Designing a minibinder against elongation factor P hydroxylase

How does a small helical protein grip a loop in which aromatic rings sit among acidic side chains? This site on elongation factor P hydroxylase from Gammaproteobacteria offers such a loop, flanked by helices. A binder must cover the rings while leaving the carboxylates and exposed backbone with polar partners or water.

Every rise or fall in binding described here, like every structure, comes from computation and has not been checked by experiment.

Target sequence: MSHAYQDLIKIFNDTFFAEYNTKLELGNDEPIYLPADDAVPYHRIVFARGFYASAMHEIAHWCVAGPQRRLLEDFGYWYEPDGRTEQVQAEFEKVEIRPQAYEWILSLSAGFPFTVSCDNLNGDFEPDRLAFMAKVHQEVVRIFEQGIPPRVEQLSQALREFYQVPELQLCQFEVK

Starting binder: MTYEENLAEFYAALGRQAEERPIFAAMARKRFESFSEERKRRISAQIVSFLREGNTDEEYFLER

Predicted structure:
Amino acid sequence: MSHAYQDLIKIFNDTFFAEYNTKLELGNDEPIYLPADDAVPYHRIVFARGFYASAMHEIAHWCVAGPQRRLLEDFGYWYEPDGRTEQVQAEFEKVEIRPQAYEWILSLSAGFPFTVSCDNLNGDFEPDRLAFMAKVHQEVVRIFEQGIPPRVEQLSQALREFYQVPELQLCQFEVK
Amino acid sequence: MTYEENLAEFYAALGRQAEERPIFAAMARKRFESFSEERKRRISAQIVSFLREGNTDEEYFLER
Repeated sequence: MSHAYQDLIKIFNDTFFAEYNTKLELGNDEPIYLPADDAVPYHRIVFARGFYASAMHEIAHWCVAGPQRRLLEDFGYWYEPDGRTEQVQAEFEKVEIRPQAYEWILSLSAGFPFTVSCDNLNGDFEPDRLAFMAKVHQEVVRIFEQGIPPRVEQLSQALREFYQVPELQLCQFEVK
Repeated sequence: MTYEENLAEFYAALGRQAEERPIFAAMARKRFESFSEERKRRISAQIVSFLREGNTDEEYFLER
């Protein structure tokens, strides 16, 4: 089955609009989360560039955000376009572990391949990519042991139904 | 509250984050300073409101 972001929009909105007053939508060049206001009376997760993976990434961050934070405009995704120093990269990775563990669960729920997002790593950090993926994998293990959080579980079930993917097993999450 | 008062509270919150997470505080400052004046007004007002509800600046900057 191919992966059109339009299907992901419909699945997300059908799953969450009634309960969370939130819709996923395609934007232009920059992803952002926008809380409801007088002009648009529902919250919006805006993903950029029309990539399925980009939409899934923004959804995963939304699944991390608590109810008070979801009432506020997003500060923006913290990327360093000119390259991160080793110290900046380490701090970025700490913040990204949980969202990318959620993204991995959701991606496999859709039968979609998952690749960690280590943006400023140009092959020179291939061992660093595997080290980061191993940390994300550890978080997936923890999530399976403690229970998949409600919004992640809800969307995982909807994705698996649409794409006809069986219940996930931990052995499907491979660091490579 | 005035925009100037909101800005002062925003930069105070960044200062508290810088004590434990100086790299993230620097990134957040750079991001905020890149915003239009209209967005700066909204963002600074939002953090003031968020903190007045009893939430933490760590919660504001790190949950996204």

At the start, binder residues F10, A28, R31, F32, F35, I43 and Y60 surround target F75, while binder K30, R31, R39 and R42 pair with target glutamates. Each mutant is made from, and compared with, the best binder so far, called the reference. All mutations are in the binder.

Mutant 1. What do I23→D in helix 2 and Q46→M in helix 3 do? Result: Predicted affinity is much lower. In the reference, I23 lies against target Q87, V88 and E91, and Q46 hydrogen-bonds to the backbone of target E73. The mutant has no reliable pose, but aspartate may repel E91, and methionine cannot replace the amide's hydrogen bond.

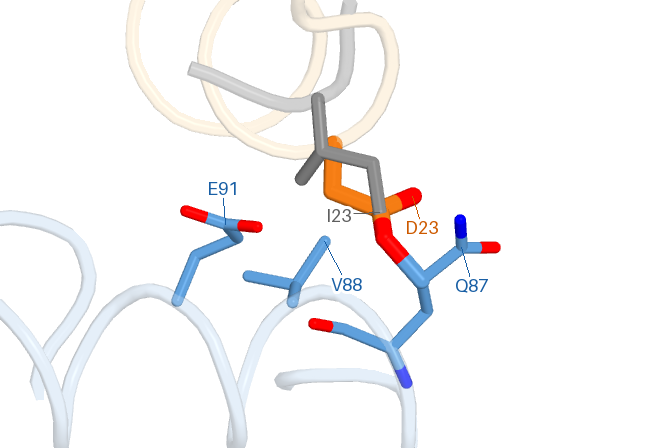
I23→D near target Q87, V88 and E91, with the old side chain gray, the new one orange and target residues blue. In every panel, a dashed line is a polar contact in that particular model; a bond that most other predictions lack is treated as absent in the text.

Mutant 2. How about F32→V in helix 2 with R39→M in helix 3? Result: The pair is predicted to impair binding severely. F32 touches target F75, while R39 forms a salt bridge with target E73 and bonds to the backbone of D74. The new contacts are uncertain; reduced ring coverage and lost charge are both plausible causes.

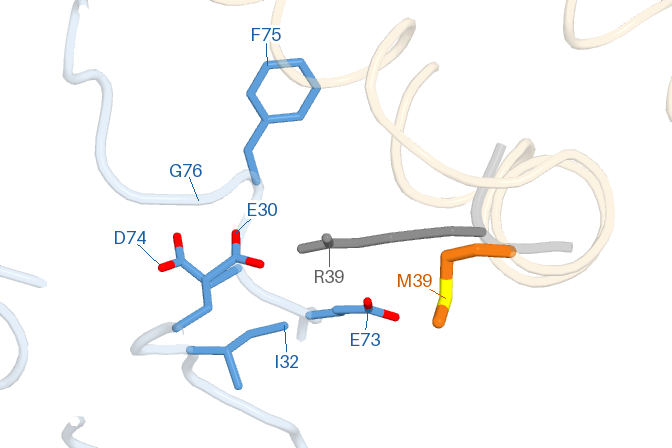
R39→M, laid onto the reference pose, near target E73, D74 and F75.

Mutant 3. What follows from R31→F in helix 2 and Y60→K in helix 4? Result: Predicted affinity is far lower. R31 pairs with target E30 and bonds to the backbone of F75, while Y60 rests on target R69, L72 and F75. No dependable pose emerges. Phenylalanine lacks arginine's polar reach, and lysine may bring an unwelcome charge near R69.

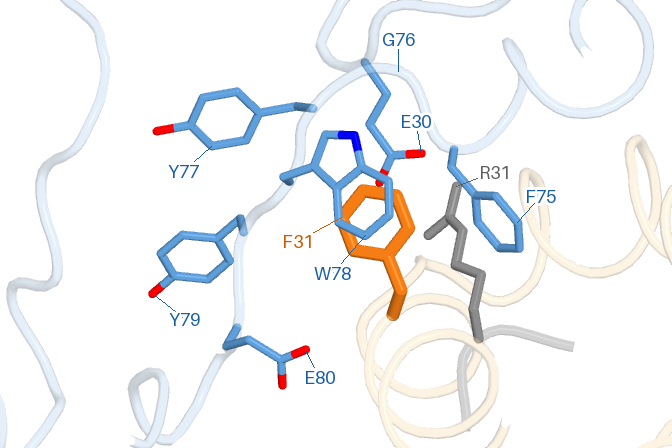
R31→F beside target E30, F75 and G76.

Mutant 4. Where do F10→M in helix 1 and Q46→F lead? Result: They lead to much lower predicted affinity. F10 helps cover target F75, and Q46 lies along target L72 and E73. The mutant cannot be placed with confidence. As in mutant 1, position 46 loses its hydrogen-bonding amide, though the other mutation could matter as much.

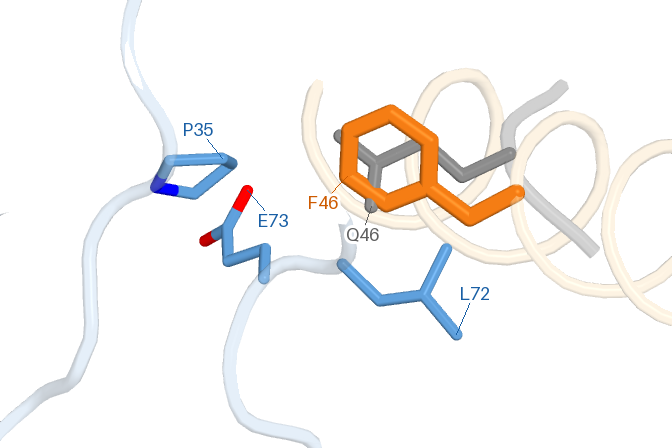
Q46→F beside target L72 and E73.

Mutant 5. What if Q46→Y accompanies M27→S in helix 2? Result: Binding is predicted to be greatly impaired. M27 contacts target W78 and V88, which serine may be too short to reach. Tyrosine can hydrogen-bond, but probably not where Q46 meets the target backbone. Without a trustworthy pose, both ideas remain conjecture.

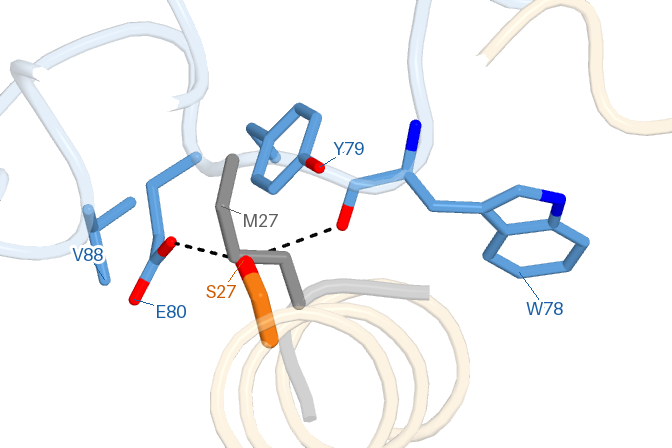
M27→S near target W78, E80 and V88.

Mutant 6. How do the neighbouring mutations R31→F and F32→I fare? Result: Predicted affinity is sharply lower. Both original residues touch target F75, and the mutant finds no convincing placement. Hydrophobic replacements may be insufficient because R31 also engages the target's backbone and E30.

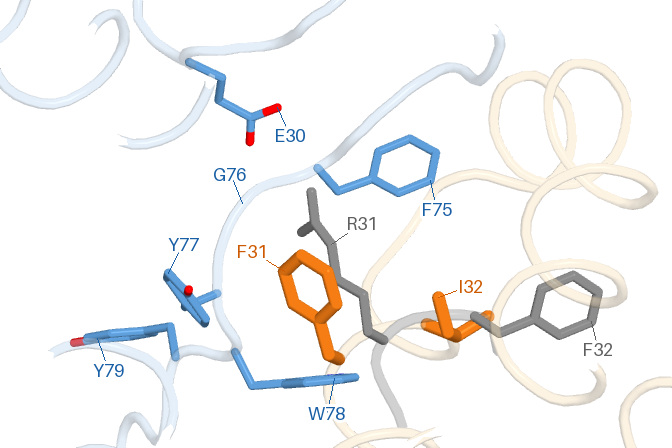
R31→F and F32→I near target E30, F75 and G76.

Mutant 7. What comes of R42→H and Q46→E, both in helix 3? Result: They are predicted to impair binding heavily. Both original residues engage target E73, R42 through a salt bridge. The new geometry is unresolved, but removing a positive charge and adding a negative one should suit this acidic patch poorly.

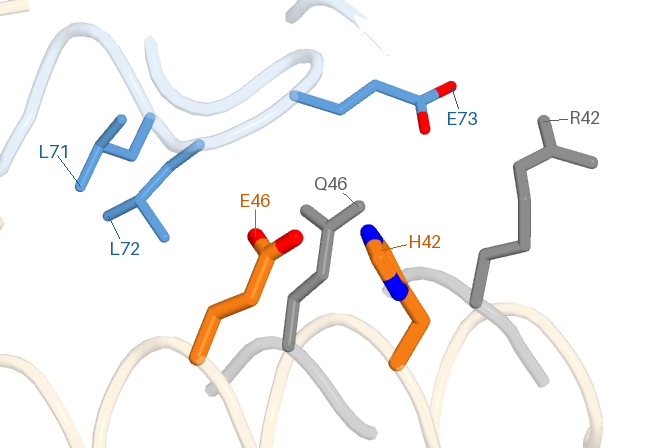
R42→H and Q46→E beside target L72 and E73.

Mutant 8. And M27→A with A28→I in helix 2? Result: Predicted affinity is much lower. M27 reaches target W78 and V88, while the small A28 sits against target F75. Alanine may give up packing and isoleucine may crowd the ring, although the pose is too uncertain to tell.

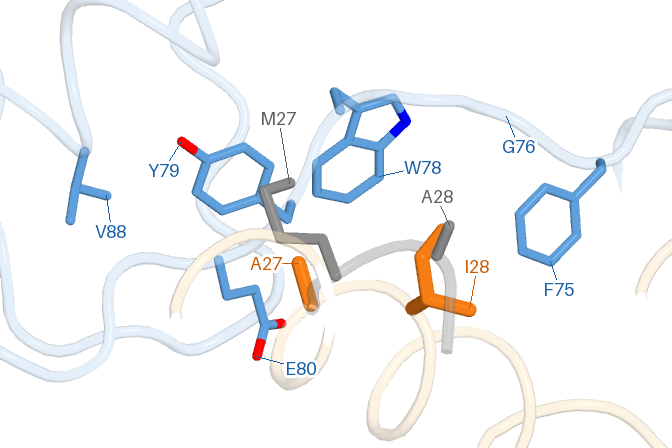
M27→A and A28→I near target F75, W78 and V88.

Mutant 9. What is the effect of F24→L in helix 2 and I43→F in helix 3? Result: Predicted affinity is essentially unchanged, and the reference stays. Position 24 trades target W78 for E91 and keeps V95, while position 43 still touches target E73 and F75. Binder M27 gains target F92, but binder F10 and A28 leave F75, so gains and losses may cancel.

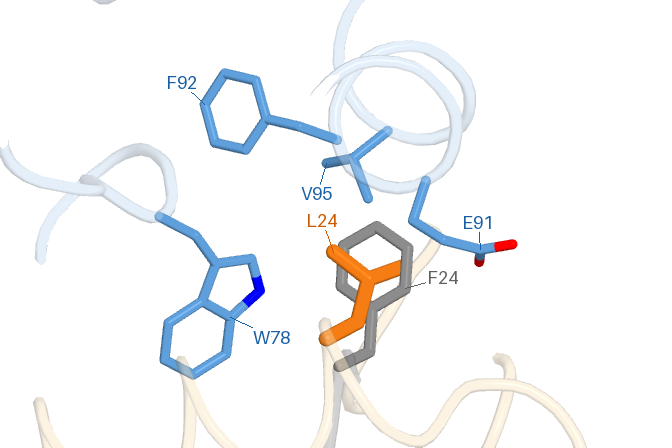
F24→L among target W78, E91, F92 and V95.

Mutant 10. What do E20→S in helix 1 and E63→T in the C-terminal tail do? Result: Predicted affinity is higher, and both mutations enter the reference. Position 20 has no lasting target contact before or after. E63 only grazes target A65 and R69, whereas T63 bonds to R69 through its backbone. Binder R64 gains a salt bridge to target E58 and a hydrogen bond to H61. A better-seated tail is the likely explanation, though neither mutation is tested alone.

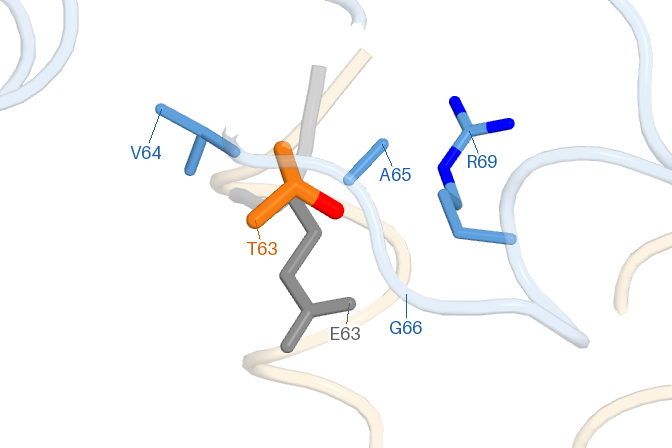
E63→T near target V64, A65 and R69.

Mutant 11. How do K30→H and R31→I in helix 2 compare? Result: They are predicted to impair binding. H30 loses the salt bridge to target E80. I31 still touches target F75 and Y77, but gives up the E30 salt bridge and the bonds to the loop's backbone. Packing alone apparently cannot replace these polar links.

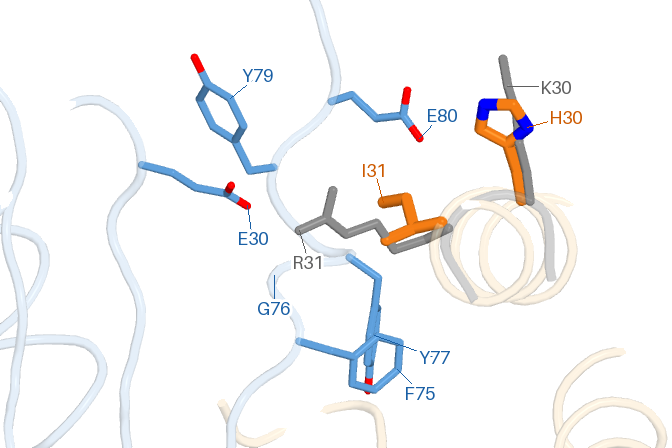
K30→H and R31→I near target E30, F75, Y77 and E80.

Mutant 12. What about R21→Y, in the loop after helix 1, with F50→M in helix 3? Result: Predicted affinity is far lower. In the reference, R21 pairs with target E91, and F50 lies against target Q68 and L72. No credible pose remains; losing either the charge or the flat ring could be responsible.

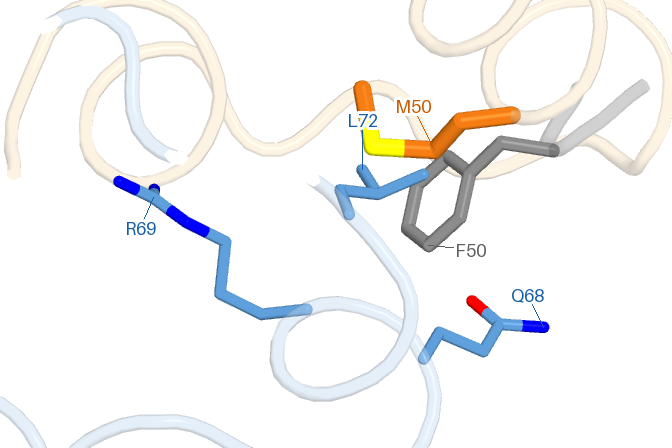
F50→M beside target Q68, R69 and L72.

Mutant 13. What if F50→M comes with M27→N instead? Result: This pair is predicted to impair binding greatly. M27 touches target V88 in the reference, and the mutant's contacts cannot be assigned. Two large losses now share F50→M, which casts suspicion on removing the ring from target Q68 and L72 without proving the point.

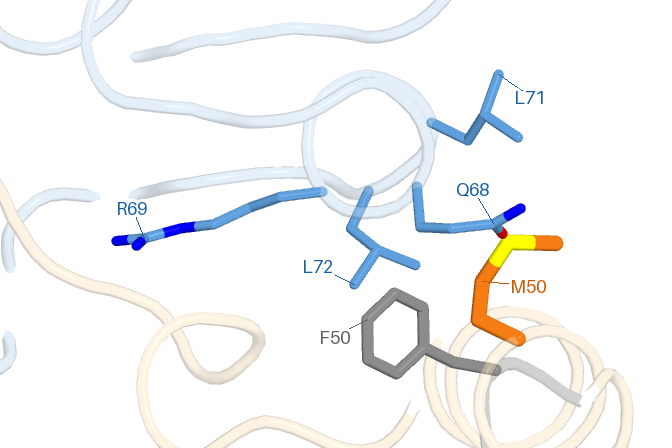
F50→M near target Q68, R69, L71 and L72.

Mutant 14. How does the binder respond to R21→K and A28→G? Result: Predicted affinity is much lower. Lysine keeps the charge but not the salt bridge to target E91. G28 leaves target F75 and merely brushes Y77, and binder F10 and F32 lose F75 too. Glycine may loosen helix 2, while lysine may lack the necessary reach.

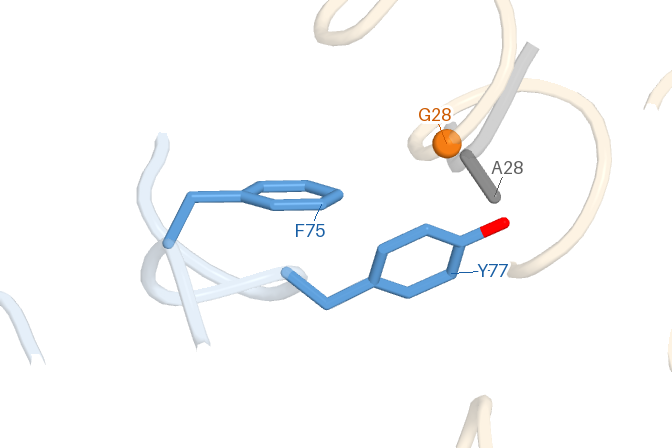
A28→G near target F75 and Y77.

Mutant 15. What happens when F24→L is combined with M27→N? Result: Predicted affinity is much higher, and this mutant becomes the reference. F24 touches target Y77 and W78; L24 contacts W78, E80 and E91, bonding to E91 through its backbone. N27 trades packing against target V88 for a hydrogen bond to E80, which loses its salt bridge with binder K30. Helix 1 now meets target Y77 through F10, and W78 through L14 and Q17. Neither mutation brings a gain with its earlier partner, so the benefit may depend on their combination or the altered tail.

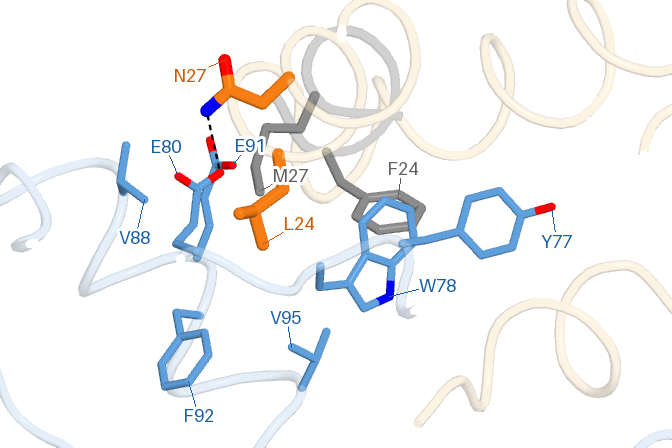
F24→L and M27→N among target Y77, W78, E80 and E91.

Mutant 16. Where do L24→M and the reversion T63→E lead? Result: They are predicted to impair binding severely. In the reference, T63 hydrogen-bonds with target H61, D74 and Y77; E63 only skims V64, A65 and R69. M24 keeps target W78 and the bond to E91, but helix 1 loses its contacts with Y77 and W78. Glutamate plausibly fits poorly beside the acidic D74.

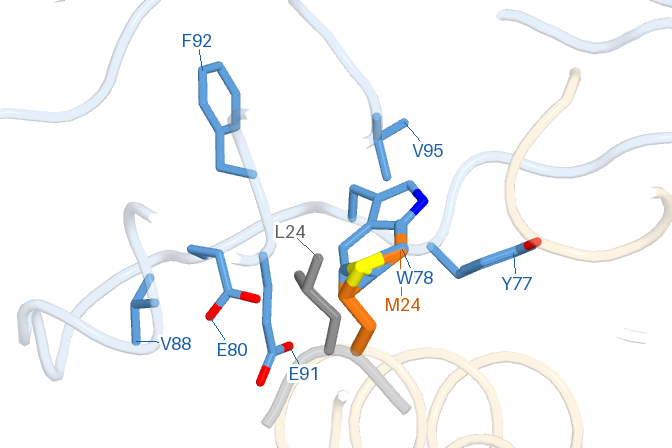
L24→M near target Y77, W78 and E91.

Mutant 17. What follows from F50→Y and Y60→R? Result: Predicted affinity is far lower. Y50 retains target Q68, R69 and L72. R60 keeps its backbone bond to target R69 but loses the ring's packing and the hydrogen bond to Y77. The pose shifts, and helix 1 loses target Y77 and W78. The contacts point more toward position 60 than 50.

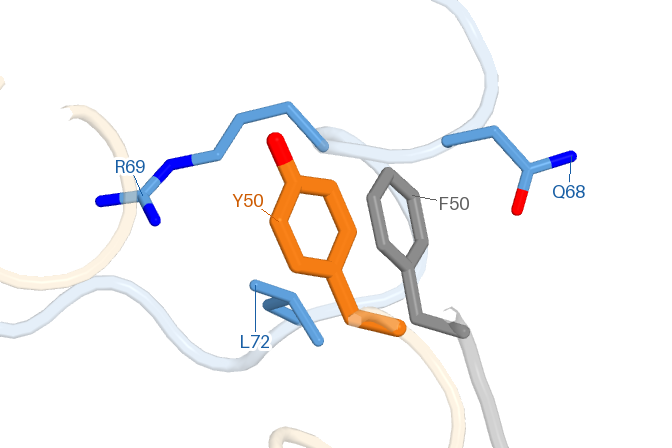
F50→Y beside target Q68, R69 and L72.

Mutant 18. How do R21→Y and the terminal mutation R64→L fare? Result: Predicted affinity is lower. Y21 keeps target E91 and V95 but exchanges W78 for K94. L64 gives up the salt bridge to target E58 and the bonds to D74 and F75, settling against Y33, W62, A65 and R69 as the binder shifts. The new packing seems not to repay the lost polar anchoring.

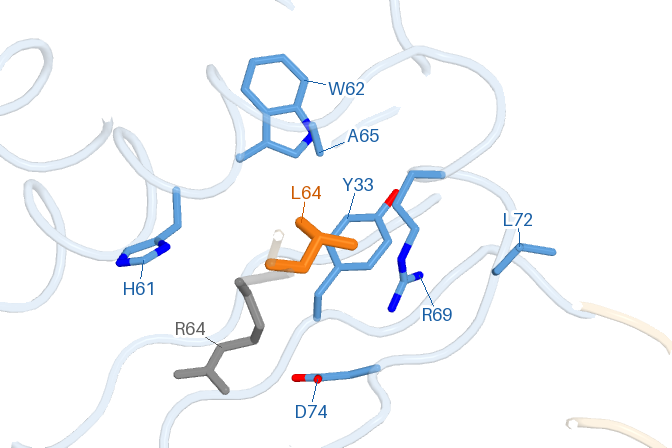
R64→L near target Y33, W62, A65 and R69.

Mutant 19. What do R42→M and T63→N do? Result: Binding is predicted to be strongly impaired. M42 cannot form the salt bridge to target E73. N63 still bonds to target D74 and adds R69, but loses H61 and Y77, while binder L14, Q17 and R21 lose target W78. The missing charge, the rearranged tail or both may account for this.

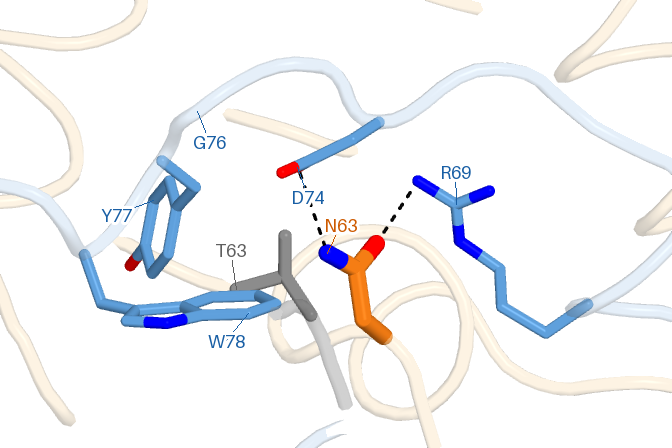
T63→N near target R69, D74, Y77 and W78.

The best design overall is mutant 15, which carries E20→S, F24→L, M27→N and E63→T and has much higher predicted affinity than the start.

Final binder: MTYEENLAEFYAALGRQAESRPILAANARKRFESFSEERKRRISAQIVSFLREGNTDEEYFLTR

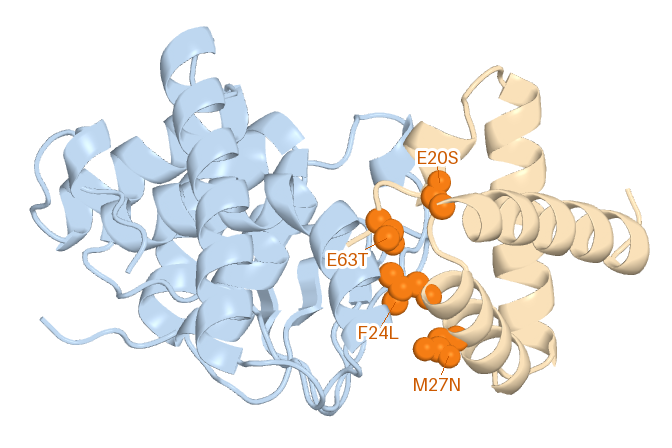
The final complex, with the target pale blue, the binder pale orange and side chains that differ from the start as orange spheres.

What, then, does this target want? Because the mutations come in pairs, preferences at single positions are inferences. The predictions favor covering target F75, Y77 and W78 together: binder F35 and I43 on the first, aromatic F10 and Y60 on the second, and L14, Q17 and L24 on the third. They also favor a small alanine at binder position 28, a nonpolar side chain at 23, and a ring at 50 against target Q68 and L72.

Around that core, the predictions favor precisely placed polar groups. Binder arginines meet target E30 from position 31, E73 from 39 and 42, E58 from 64, and the E91 region from 21. Binder Q46 bonds to the target backbone, N27 serves target E80 when paired with L24, and T63 fastens the tail beside target D74. The predictions disfavor acids at binder positions 23, 46 and 63, hydrophobic replacements for those arginines or Q46, and a positive charge in place of the ring at 60.